# Substitutions in a nanobody against a Novosphingobium cupin

The starting design is a 114-residue nanobody that sits against a patch of strands and loops on a cupin domain-containing protein from Novosphingobium. All three of its binding loops (CDRs) take part, along with a little of the framework. Structures and effects on binding here are a prediction model's best guesses, not measurements.

Target sequence: MVENSSLSIRDIIETFAMERHPVSGWYCLHYSDSETMGRAKLSAIYYLLAGDEPMAPHKSDAVEVWSHFMGAPAEFVITNGSRMQLTSTLGPELAAGQRPQMAIPAYLWQSCRSLGAWSLLGCTASPGFTPRAAFIMDAED

Starting nanobody: QVQLVESGGGLVQAGGSLRLSCAASGSLSIVRVTGWYRQAPGKQRELVAAILGLIERFYADSVKGRFTLSRDNAKNTVYLQMNSLKPEDTAVYYCNVFDGRDYWGQGTQVTVSS

Predicted structure:
Amino acid sequence: MVENSSLSIRDIIETFAMERHPVSGWYCLHYSDSETMGRAKLSAIYYLLAGDEPMAPHKSDAVEVWSHFMGAPAEFVITNGSRMQLTSTLGPELAAGQRPQMAIPAYLWQSCRSLGAWSLLGCTASPGFTPRAAFIMDAED
Amino acid sequence: QVQLVESGGGLVQAGGSLRLSCAASGSLSIVRVTGWYRQAPGKQRELVAAILGLIERFYADSVKGRFTLSRDNAKNTVYLQMNSLKPEDTAVYYCNVFDGRDYWGQGTQVTVSS
């Protein structure tokens, strides 16, 4: 287990020039492959999740590959409604059952919380992020 | 266009084993959720085991250590190996794939006698 005790949320935000994410936390779009008015084929972000601000349930029409880069592990809850609930921990501790990368199929509800002070994650989406996809995020229990 | 065909159910004595198979036909995304649910009379259908994507496996607490989910990608088939069966495992078992929407098999009866 490696944690940079001197690295704060502010340091990370400044390093990547992150913006406030509409759902929660902060993000930096560092790749998008569309040069047309159409939707990008693929996009990638860095995503910073604070321990006191979980990612609320939402879904997307894209496949998303989430990666753990630094900080505390992050717990995802994935549902397709009331019958299925899968919980997976994104992180580096393989012996503890964590996995550093996970693919989430399109149209599944997902929520996430950092299990510590913060988690720095990556998200690669195909097709790429668009505001239309983001508006499917209002299902609260 | 996606069809799921289960097989391998039946009557077995407590302590015995069964292996369920679910063969999928049609076009499915590689990144999907594949799994097994079961429904006993008068109860809601409950998740038994699932694979998220290719490698992440999930099991209901009641079956951990007894059931094993495996996948043969070449045959587009998912297996549920059920060992140390108990009367409480008696149910109709359904294969499920979520790939943008749910696809369900017809169900196969598993009956465990004491």
């Amino acid at each position: 287990m490696v944690e940079n005790s001197s690295l704060s949320i502010r340091d990370i935000i400044e390093t990547f020039a992150m913006e406030r994410h509409p759902v929660s936390g902060w993000y930096c779009l560092h790749y998008s492959d569309s040069e047309t008015m159409g939707r990008a084929k693929l996009s990638a972000i860095y995503y910073l999740l604070a321990g006191d601000e979980p990612m609320a349930p939402h879904k997307s029409d894209a496949v998303e590959v989430w990666s753990h880069f630094m900080g505390a592990p992050a717990e995802f809850v994935i549902t397709n409604g009331s019958r299925m609930q899968l919980t997976s921990t994104l992180g580096p501790e393989l012996a503890a059952g964590q996995r550093p990368q996970m693919a989430i199929p399109a149209y599944l509800w997902q929520s996430c919380r950092s299990l510590g002070a913060w988690s720095l994650l990556g998200c690669t989406a195909s097709p790429g992020f668009t505001p239309r996809a983001a508006f499917i995020m209002d299902a609260e229990d | 266009q996606v069809q799921l065909v289960e097989s391998g159910g039946g009557l077995v004595q407590a302590g015995g084993s069964l292996r369920l198979s679910c063969a999928a036909s049609g076009s499915l995304s590689i990144v999907r959720v594949t799994g097994w649910y079961r429904q006993a009379p008068g109860k809601q259908r409950e998740l038994v085991a699932a694979i998220l994507g290719l490698i992440e496996r999930f099991y209901a607490d009641s079956v951990k250590g007894r059931f094993t989910l495996s996948r043969d990608n070449a045959k587009n088939t998912v297996y549920l190996q059920m060992n140390s069966l108990k009367p409480e495992d008696t149910a109709v078992y359904y294969c499920n794939v979520f790939d943008g929407r749910d696809y369900w098999g017809q169900g196969t009866q598993v009956t465990v006698s004491s």

Residues are numbered sequentially along each chain, not by an antibody scheme. In CDR1, Val31 lies against the target's Val63, Ala103 and Pro105, and Val33 meets its Met84. In CDR2, Leu52 contacts the target's Ile78, Leu86 and Pro105, Glu56 hydrogen-bonds to its Ser88, and Phe58 covers its Leu86, Thr87 and Ser88. Phe98 in CDR3 rests against the target's Asn80, Tyr107 and Leu108, while framework Tyr37 meets its Arg83.

Each mutant is built on and compared with the best design so far, called the reference. Contacts can shift a little from one model to the next.

## G100M

Gly100, in the binder's CDR3, only grazes the target's Tyr107. With G100M, the model predicts improved binding.

Methionine lies against Tyr107, and the binder's Phe98 gains contact with the target's Met84. A flexible side chain probably covers aromatic surface that glycine leaves bare. This mutant becomes the reference.

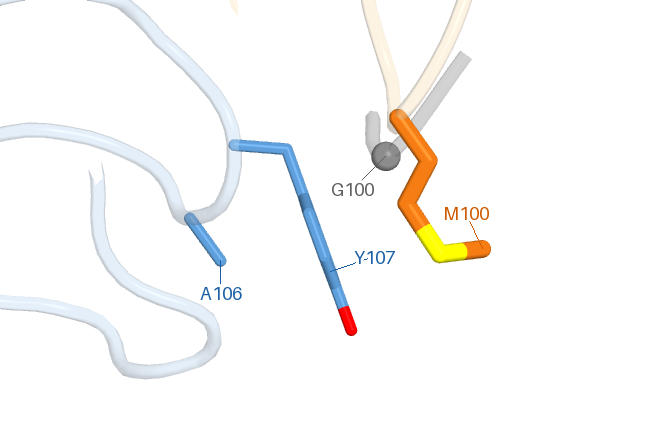
G100M beside the target's Ala106 and Tyr107, with the old side chain gray, the new one orange and target residues blue. Here and below, any dashes link polar atoms that lie close in one sampled model; the text follows the consensus of the predictions, so the two can differ.

## L52Q

In the reference, CDR2's Leu52 touches the target's Met102 and Pro105. Carrying L52Q, the binder is predicted to bind worse.

Glutamine hydrogen-bonds to the backbone of the target's Ala103, and the binder's Ala50 reaches Leu86, but Glu56 and Phe58 both lose the target's Ser88. In this setting, the new bond may not repay the lost nonpolar contact. Leucine stays.

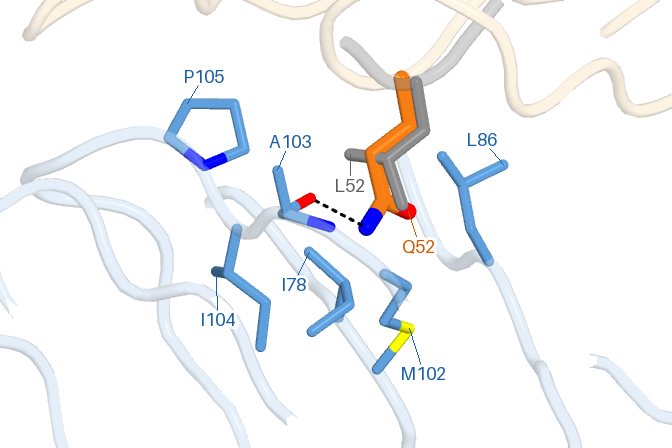
L52Q with the target's Ile78, Leu86 and Met102 through Pro105.

## E56Q

Glu56 in CDR2 hydrogen-bonds to the target's Ser88. E56Q leaves predicted binding about level with the reference.

Glutamine makes the same bond, which suggests that the serine needs a polar partner but not a charged one. The reference is unchanged.

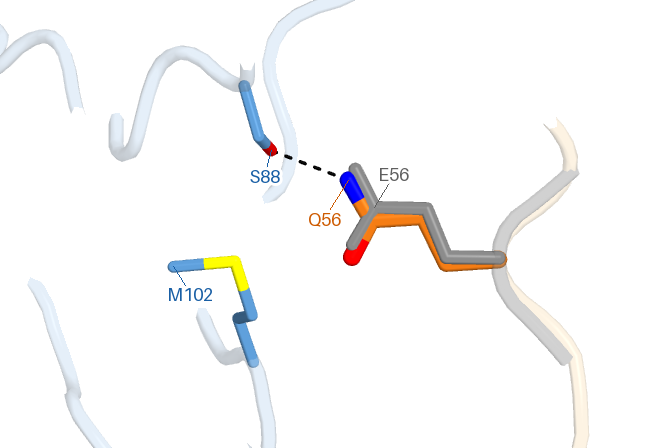
E56Q with the target's Ser88 and Met102.

## F58W

The binder's Phe58 rests on the target's Leu86 and Ser88. F58W loosens the modelled hold on the target.

Tryptophan keeps Leu86 but loses Ser88. The larger ring may sit less comfortably along this strand, and phenylalanine is retained.

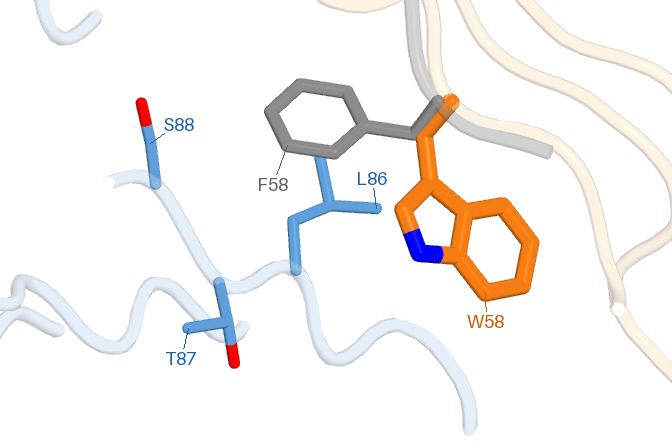
F58W beside the target's Leu86, Thr87 and Ser88.

## F98S

Phe98 in CDR3 contacts the target's Asn80, Met84, Tyr107 and Leu108. The computed verdict on F98S is an impaired binder.

Serine keeps only Met84. New hydrogen bonds link the binder's Asp99 backbone to the target's Asn80, and its Asp102 to Ser82 and the Arg83 backbone. However, the binder's Val31 loses Val63, and its Tyr37 and Gln44 lose Arg83. The added bonds apparently cannot replace a ring that fits between the target's loops, so Phe98 stays.

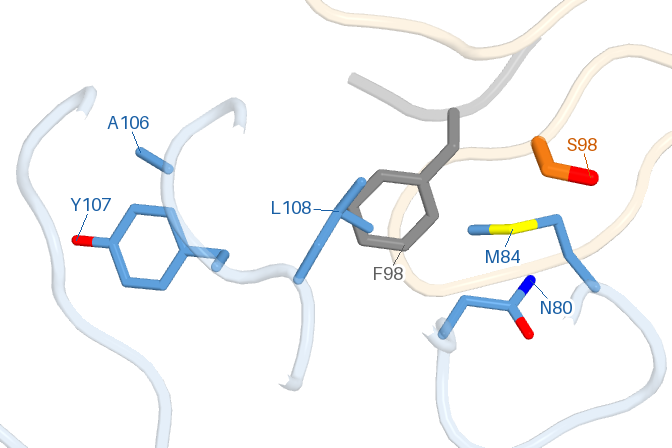
F98S among the target's Asn80, Met84, Ala106, Tyr107 and Leu108.

## E56I

E56I puts a nonpolar side chain in place of the binder's Glu56, the hydrogen-bond partner of the target's Ser88. It is predicted to hinder binding.

Isoleucine touches the target's Met102 but cannot bond to the serine, and the binder's Phe98 loses Met84. Since glutamine is tolerated here, the missing polar group is a likelier cause than the missing charge. The substitution is dropped.

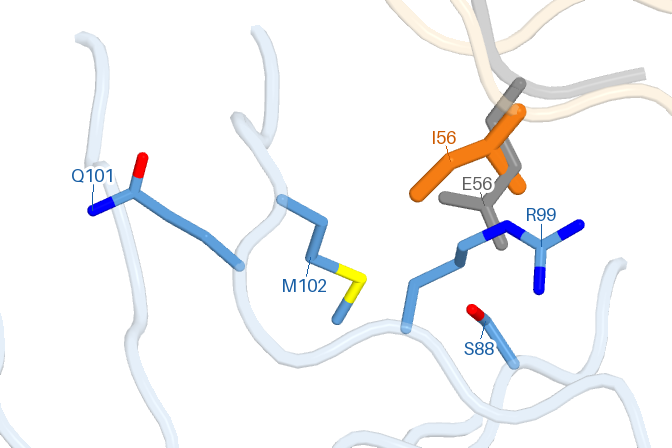
E56I with the target's Ser88, Arg99, Gln101 and Met102.

## T34D

Thr34, in the binder's CDR1, makes no consistent contact with the target. For T34D, the model points to improved binding.

Aspartate makes none either, so the contacts do not explain the gain. An indirect effect on loop shape or charge is possible. The new reference carries T34D and G100M.

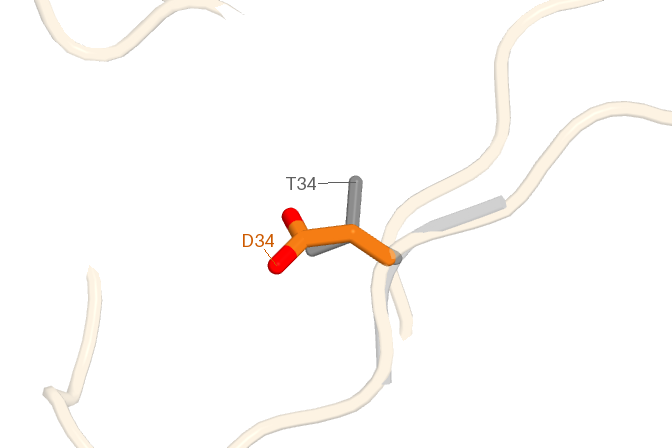
T34D, with no target residue near enough to draw.

## D102G

In this reference, Asp102 of CDR3 hydrogen-bonds to the target's Asn80. With D102G, the binder is expected to bind far worse.

Glycine has no stable contact with the target. The binder's Tyr37 also loses Arg83, and its Phe98 loses Met84. The aspartate may secure CDR3 against this target loop, and glycine's flexibility could add to the cost of removing it. Asp102 stays.

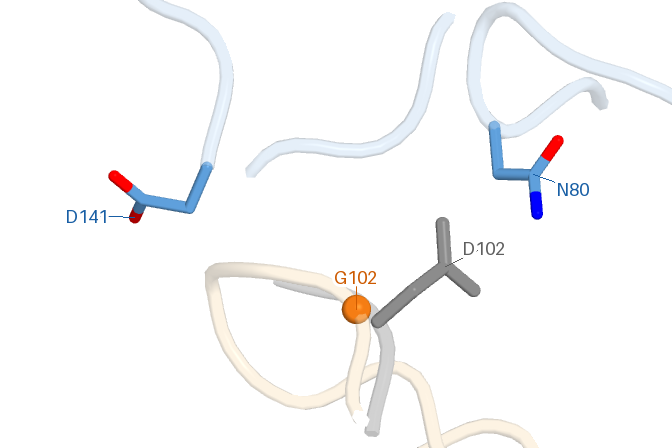
D102G with the target's Asn80 and Asp141.

## F98Y

F98Y adds a hydroxyl to the CDR3 ring that meets the target's Asn80, Met84, Tyr107 and Leu108. Predicted binding goes down.

Tyrosine keeps Asn80, Met84 and Leu108, but trades close contact with Tyr107 for a hydrogen bond to its backbone. The binder's Phe58 gains the target's Thr87. Accommodating the hydroxyl may shift the ring or cost more in shed water than the bond returns. Phenylalanine is kept.

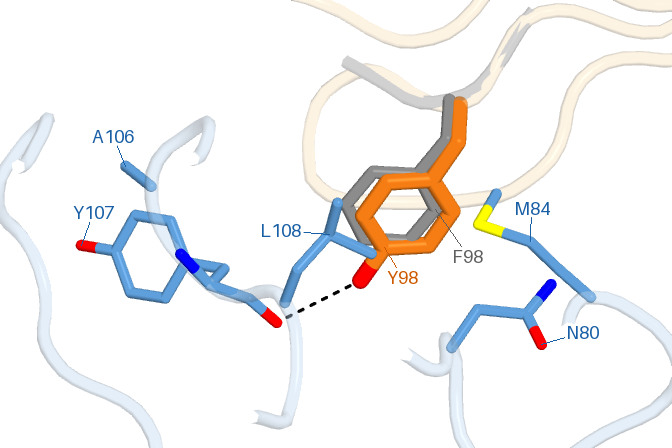
F98Y among the target's Asn80, Met84, Ala106, Tyr107 and Leu108.

## V33I, L54G, E56Q and M100D

This mutant combines V33I in CDR1, L54G and E56Q in CDR2, and M100D in CDR3. Beforehand, Val33 touches the target's Met84, Leu54 has no regular partner, Glu56 bonds to Ser88, and Met100 lies against Tyr107. Together, the substitutions leave the predicted hold far looser.

Ile33 reaches the target's Leu86, Pro105 and Leu108 as well as Met84. Gly54 makes no lasting contact, Gln56 keeps Ser88, and Asp100 still meets Tyr107, while the binder's Phe98 loses Met84. Crowding at position 33 or a floppier CDR2 could contribute, but no substitution can be singled out. The set is discarded.

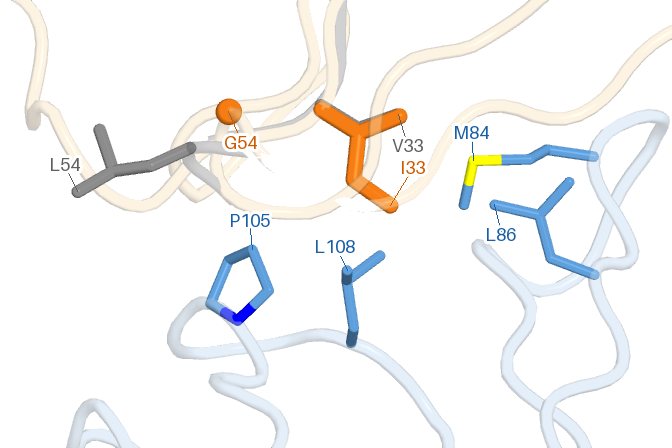
V33I and L54G with the target's Met84, Leu86, Pro105 and Leu108.

## N96D

Asn96 in CDR3 just brushes the target's Met84. The model rates the N96D mutant a poorer binder.

Aspartate has no consistent target contact, and the binder's Phe98 loses Met84. A charge here may unsettle the local fit in this particular background, though the evidence is thin. The reference stands.

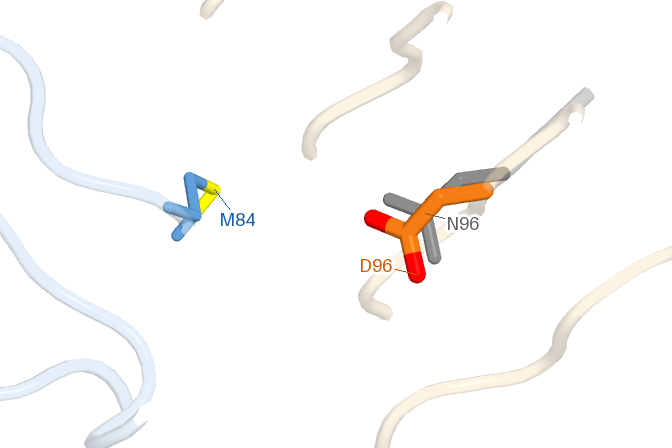
N96D near the target's Met84.

## L52Q with Asp34 in place

L52Q returns on the reference that includes T34D, where the binder's Leu52 touches only the target's Pro105. The prediction is roughly binding-neutral.

Glutamine again bonds to the backbone of the target's Ala103, and the binder's Glu56 again loses Ser88. Leucine has no Met102 contact to give up this time, which may make the trade more even. The reference does not change.

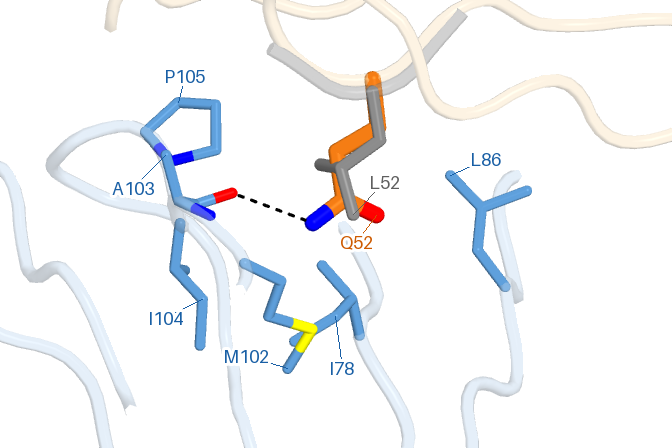
L52Q with the target's Ile78, Leu86 and Met102 through Pro105.

## L52Q, E56Q, N96D and M100E

Here L52Q and E56Q in CDR2 join N96D and M100E in CDR3. In the reference, Leu52 touches the target's Pro105, Glu56 bonds to Ser88, Asn96 skims Met84, and Met100 rests on Tyr107. The model predicts improved binding for the combination.

Gln52 bonds to the target's Ala103 backbone, while Gln56 keeps the Ser88 bond and adds contact with Met102. Asp96 still skims Met84, and Glu100 lies against Tyr107, presumably using its nonpolar stem.

The two glutamines may suit each other, since the Ser88 bond is lost when L52Q comes alone. Still, L52Q, E56Q and N96D bring no predicted gain singly, and M100E is untested alone, so the credit belongs to the set. It becomes the reference.

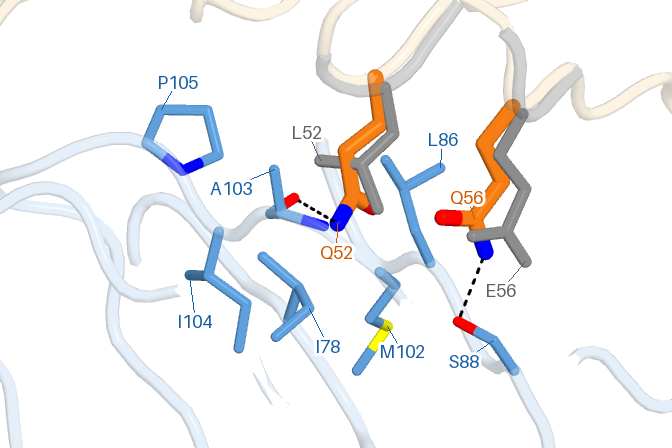
L52Q and E56Q with the target's Ile78, Leu86, Ser88 and Met102 through Pro105.

## F98V

The binder's Phe98 still contacts the target's Asn80, Met84, Tyr107 and Leu108. Carrying F98V, the binder is predicted to bind far worse.

Valine reaches only Met84, and framework Tyr37 and Gln44 lose the target's Arg83, including Gln44's hydrogen bond. Being hydrophobic seems insufficient without the ring's reach and shape. Phe98 remains.

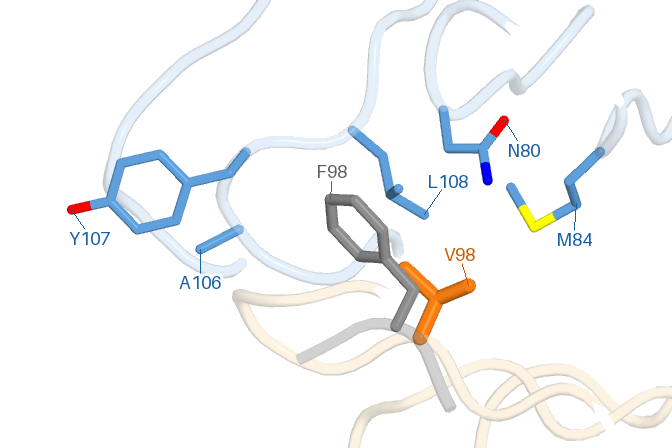
F98V among the target's Asn80, Met84, Ala106, Tyr107 and Leu108.

## F58K

In the current reference, CDR2's Phe58 lies against the target's Leu86. With F58K, computed binding falls sharply.

Lysine keeps Leu86 and hydrogen-bonds to the target's Ser88 and Thr87 backbone, while the binder's Gln52 gains Ile78. In the framework, Gln44 loses the target's Arg83 and Arg45 moves against it, bringing like charges together. That repulsion and the loss of a flat ring over Leu86 may outweigh the new bonds. Lysine is not adopted.

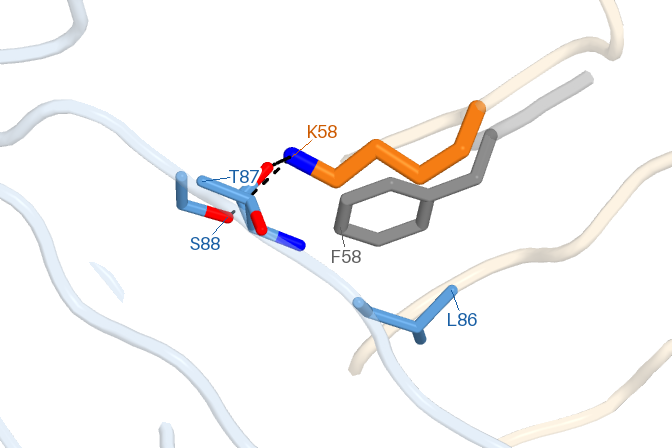
F58K beside the target's Leu86, Thr87 and Ser88.

## F58S

F58S swaps the same binder ring, resting on the target's Leu86, for a small polar side chain. It leaves the modelled hold far looser.

Serine scarcely reaches Leu86. Again the binder's Gln52 gains Ile78, and Arg45 replaces Gln44 against the target's Arg83. Seeing this shift with both lysine and serine suggests that the ring helps set how the whole nanobody sits. Phe58 stays.

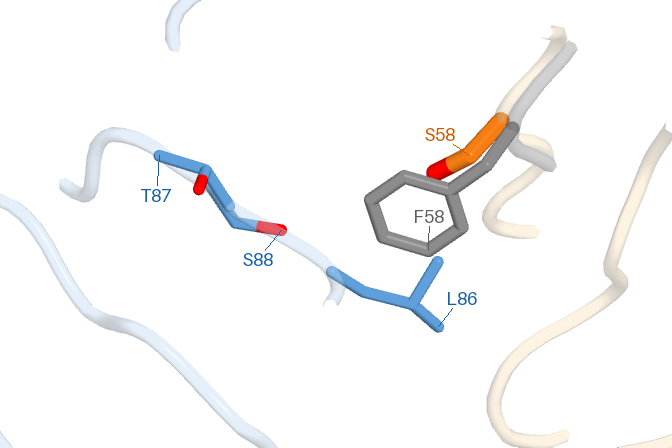
F58S beside the target's Leu86, Thr87 and Ser88.

## The resulting design

The best design overall is the mutant that combines L52Q, E56Q, N96D and M100E. Relative to the start, it carries T34D, L52Q, E56Q, N96D and G100E. It is predicted to bind far better than the starting nanobody, and the model is confident in its interface.

Final nanobody: QVQLVESGGGLVQAGGSLRLSCAASGSLSIVRVDGWYRQAPGKQRELVAAIQGLIQRFYADSVKGRFTLSRDNAKNTVYLQMNSLKPEDTAVYYCDVFDERDYWGQGTQVTVSS

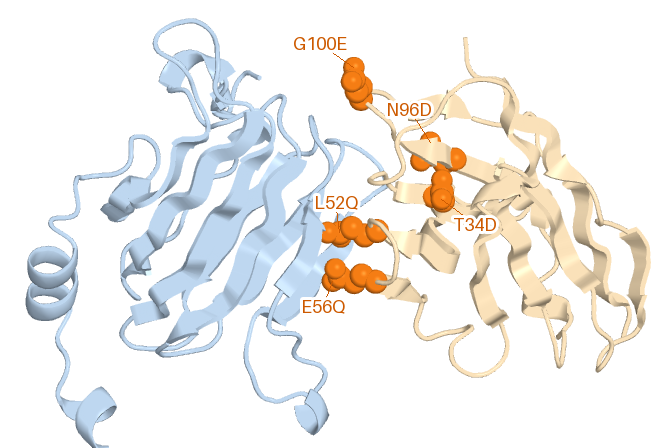
The final complex, with the target pale blue, the binder pale orange and side chains that differ from the start as orange spheres.

## What this target wants

The predictions favor phenylalanine at binder position 98, among the target's Asn80, Met84, Tyr107 and Leu108, and at position 58, over its Leu86. Every replacement tried at either site, smaller or larger, weakens predicted binding, even when it adds hydrogen bonds.

Around those rings, the model favors Asp102 bonded to the target's Asn80, and glutamate or glutamine at position 56 facing Ser88. A long side chain at position 100 suits the target's Tyr107. Gln52, which bonds to the Ala103 backbone, is favored only in company with Gln56, Asp96 and Glu100, while Asp34 helps for reasons the contacts do not reveal. The binder's Val31, Val33 and Ala50 supply small nonpolar contacts, and its Tyr37 and Gln44 hold the target's Arg83.

The predictions argue against replacing either ring, putting isoleucine at 56 or glycine at 102, and introducing Asp96 alone. They also urge caution with changes that pull the framework's Tyr37 or Gln44 off the target's Arg83, a shift shared by several of the mutants modelled to bind far worse.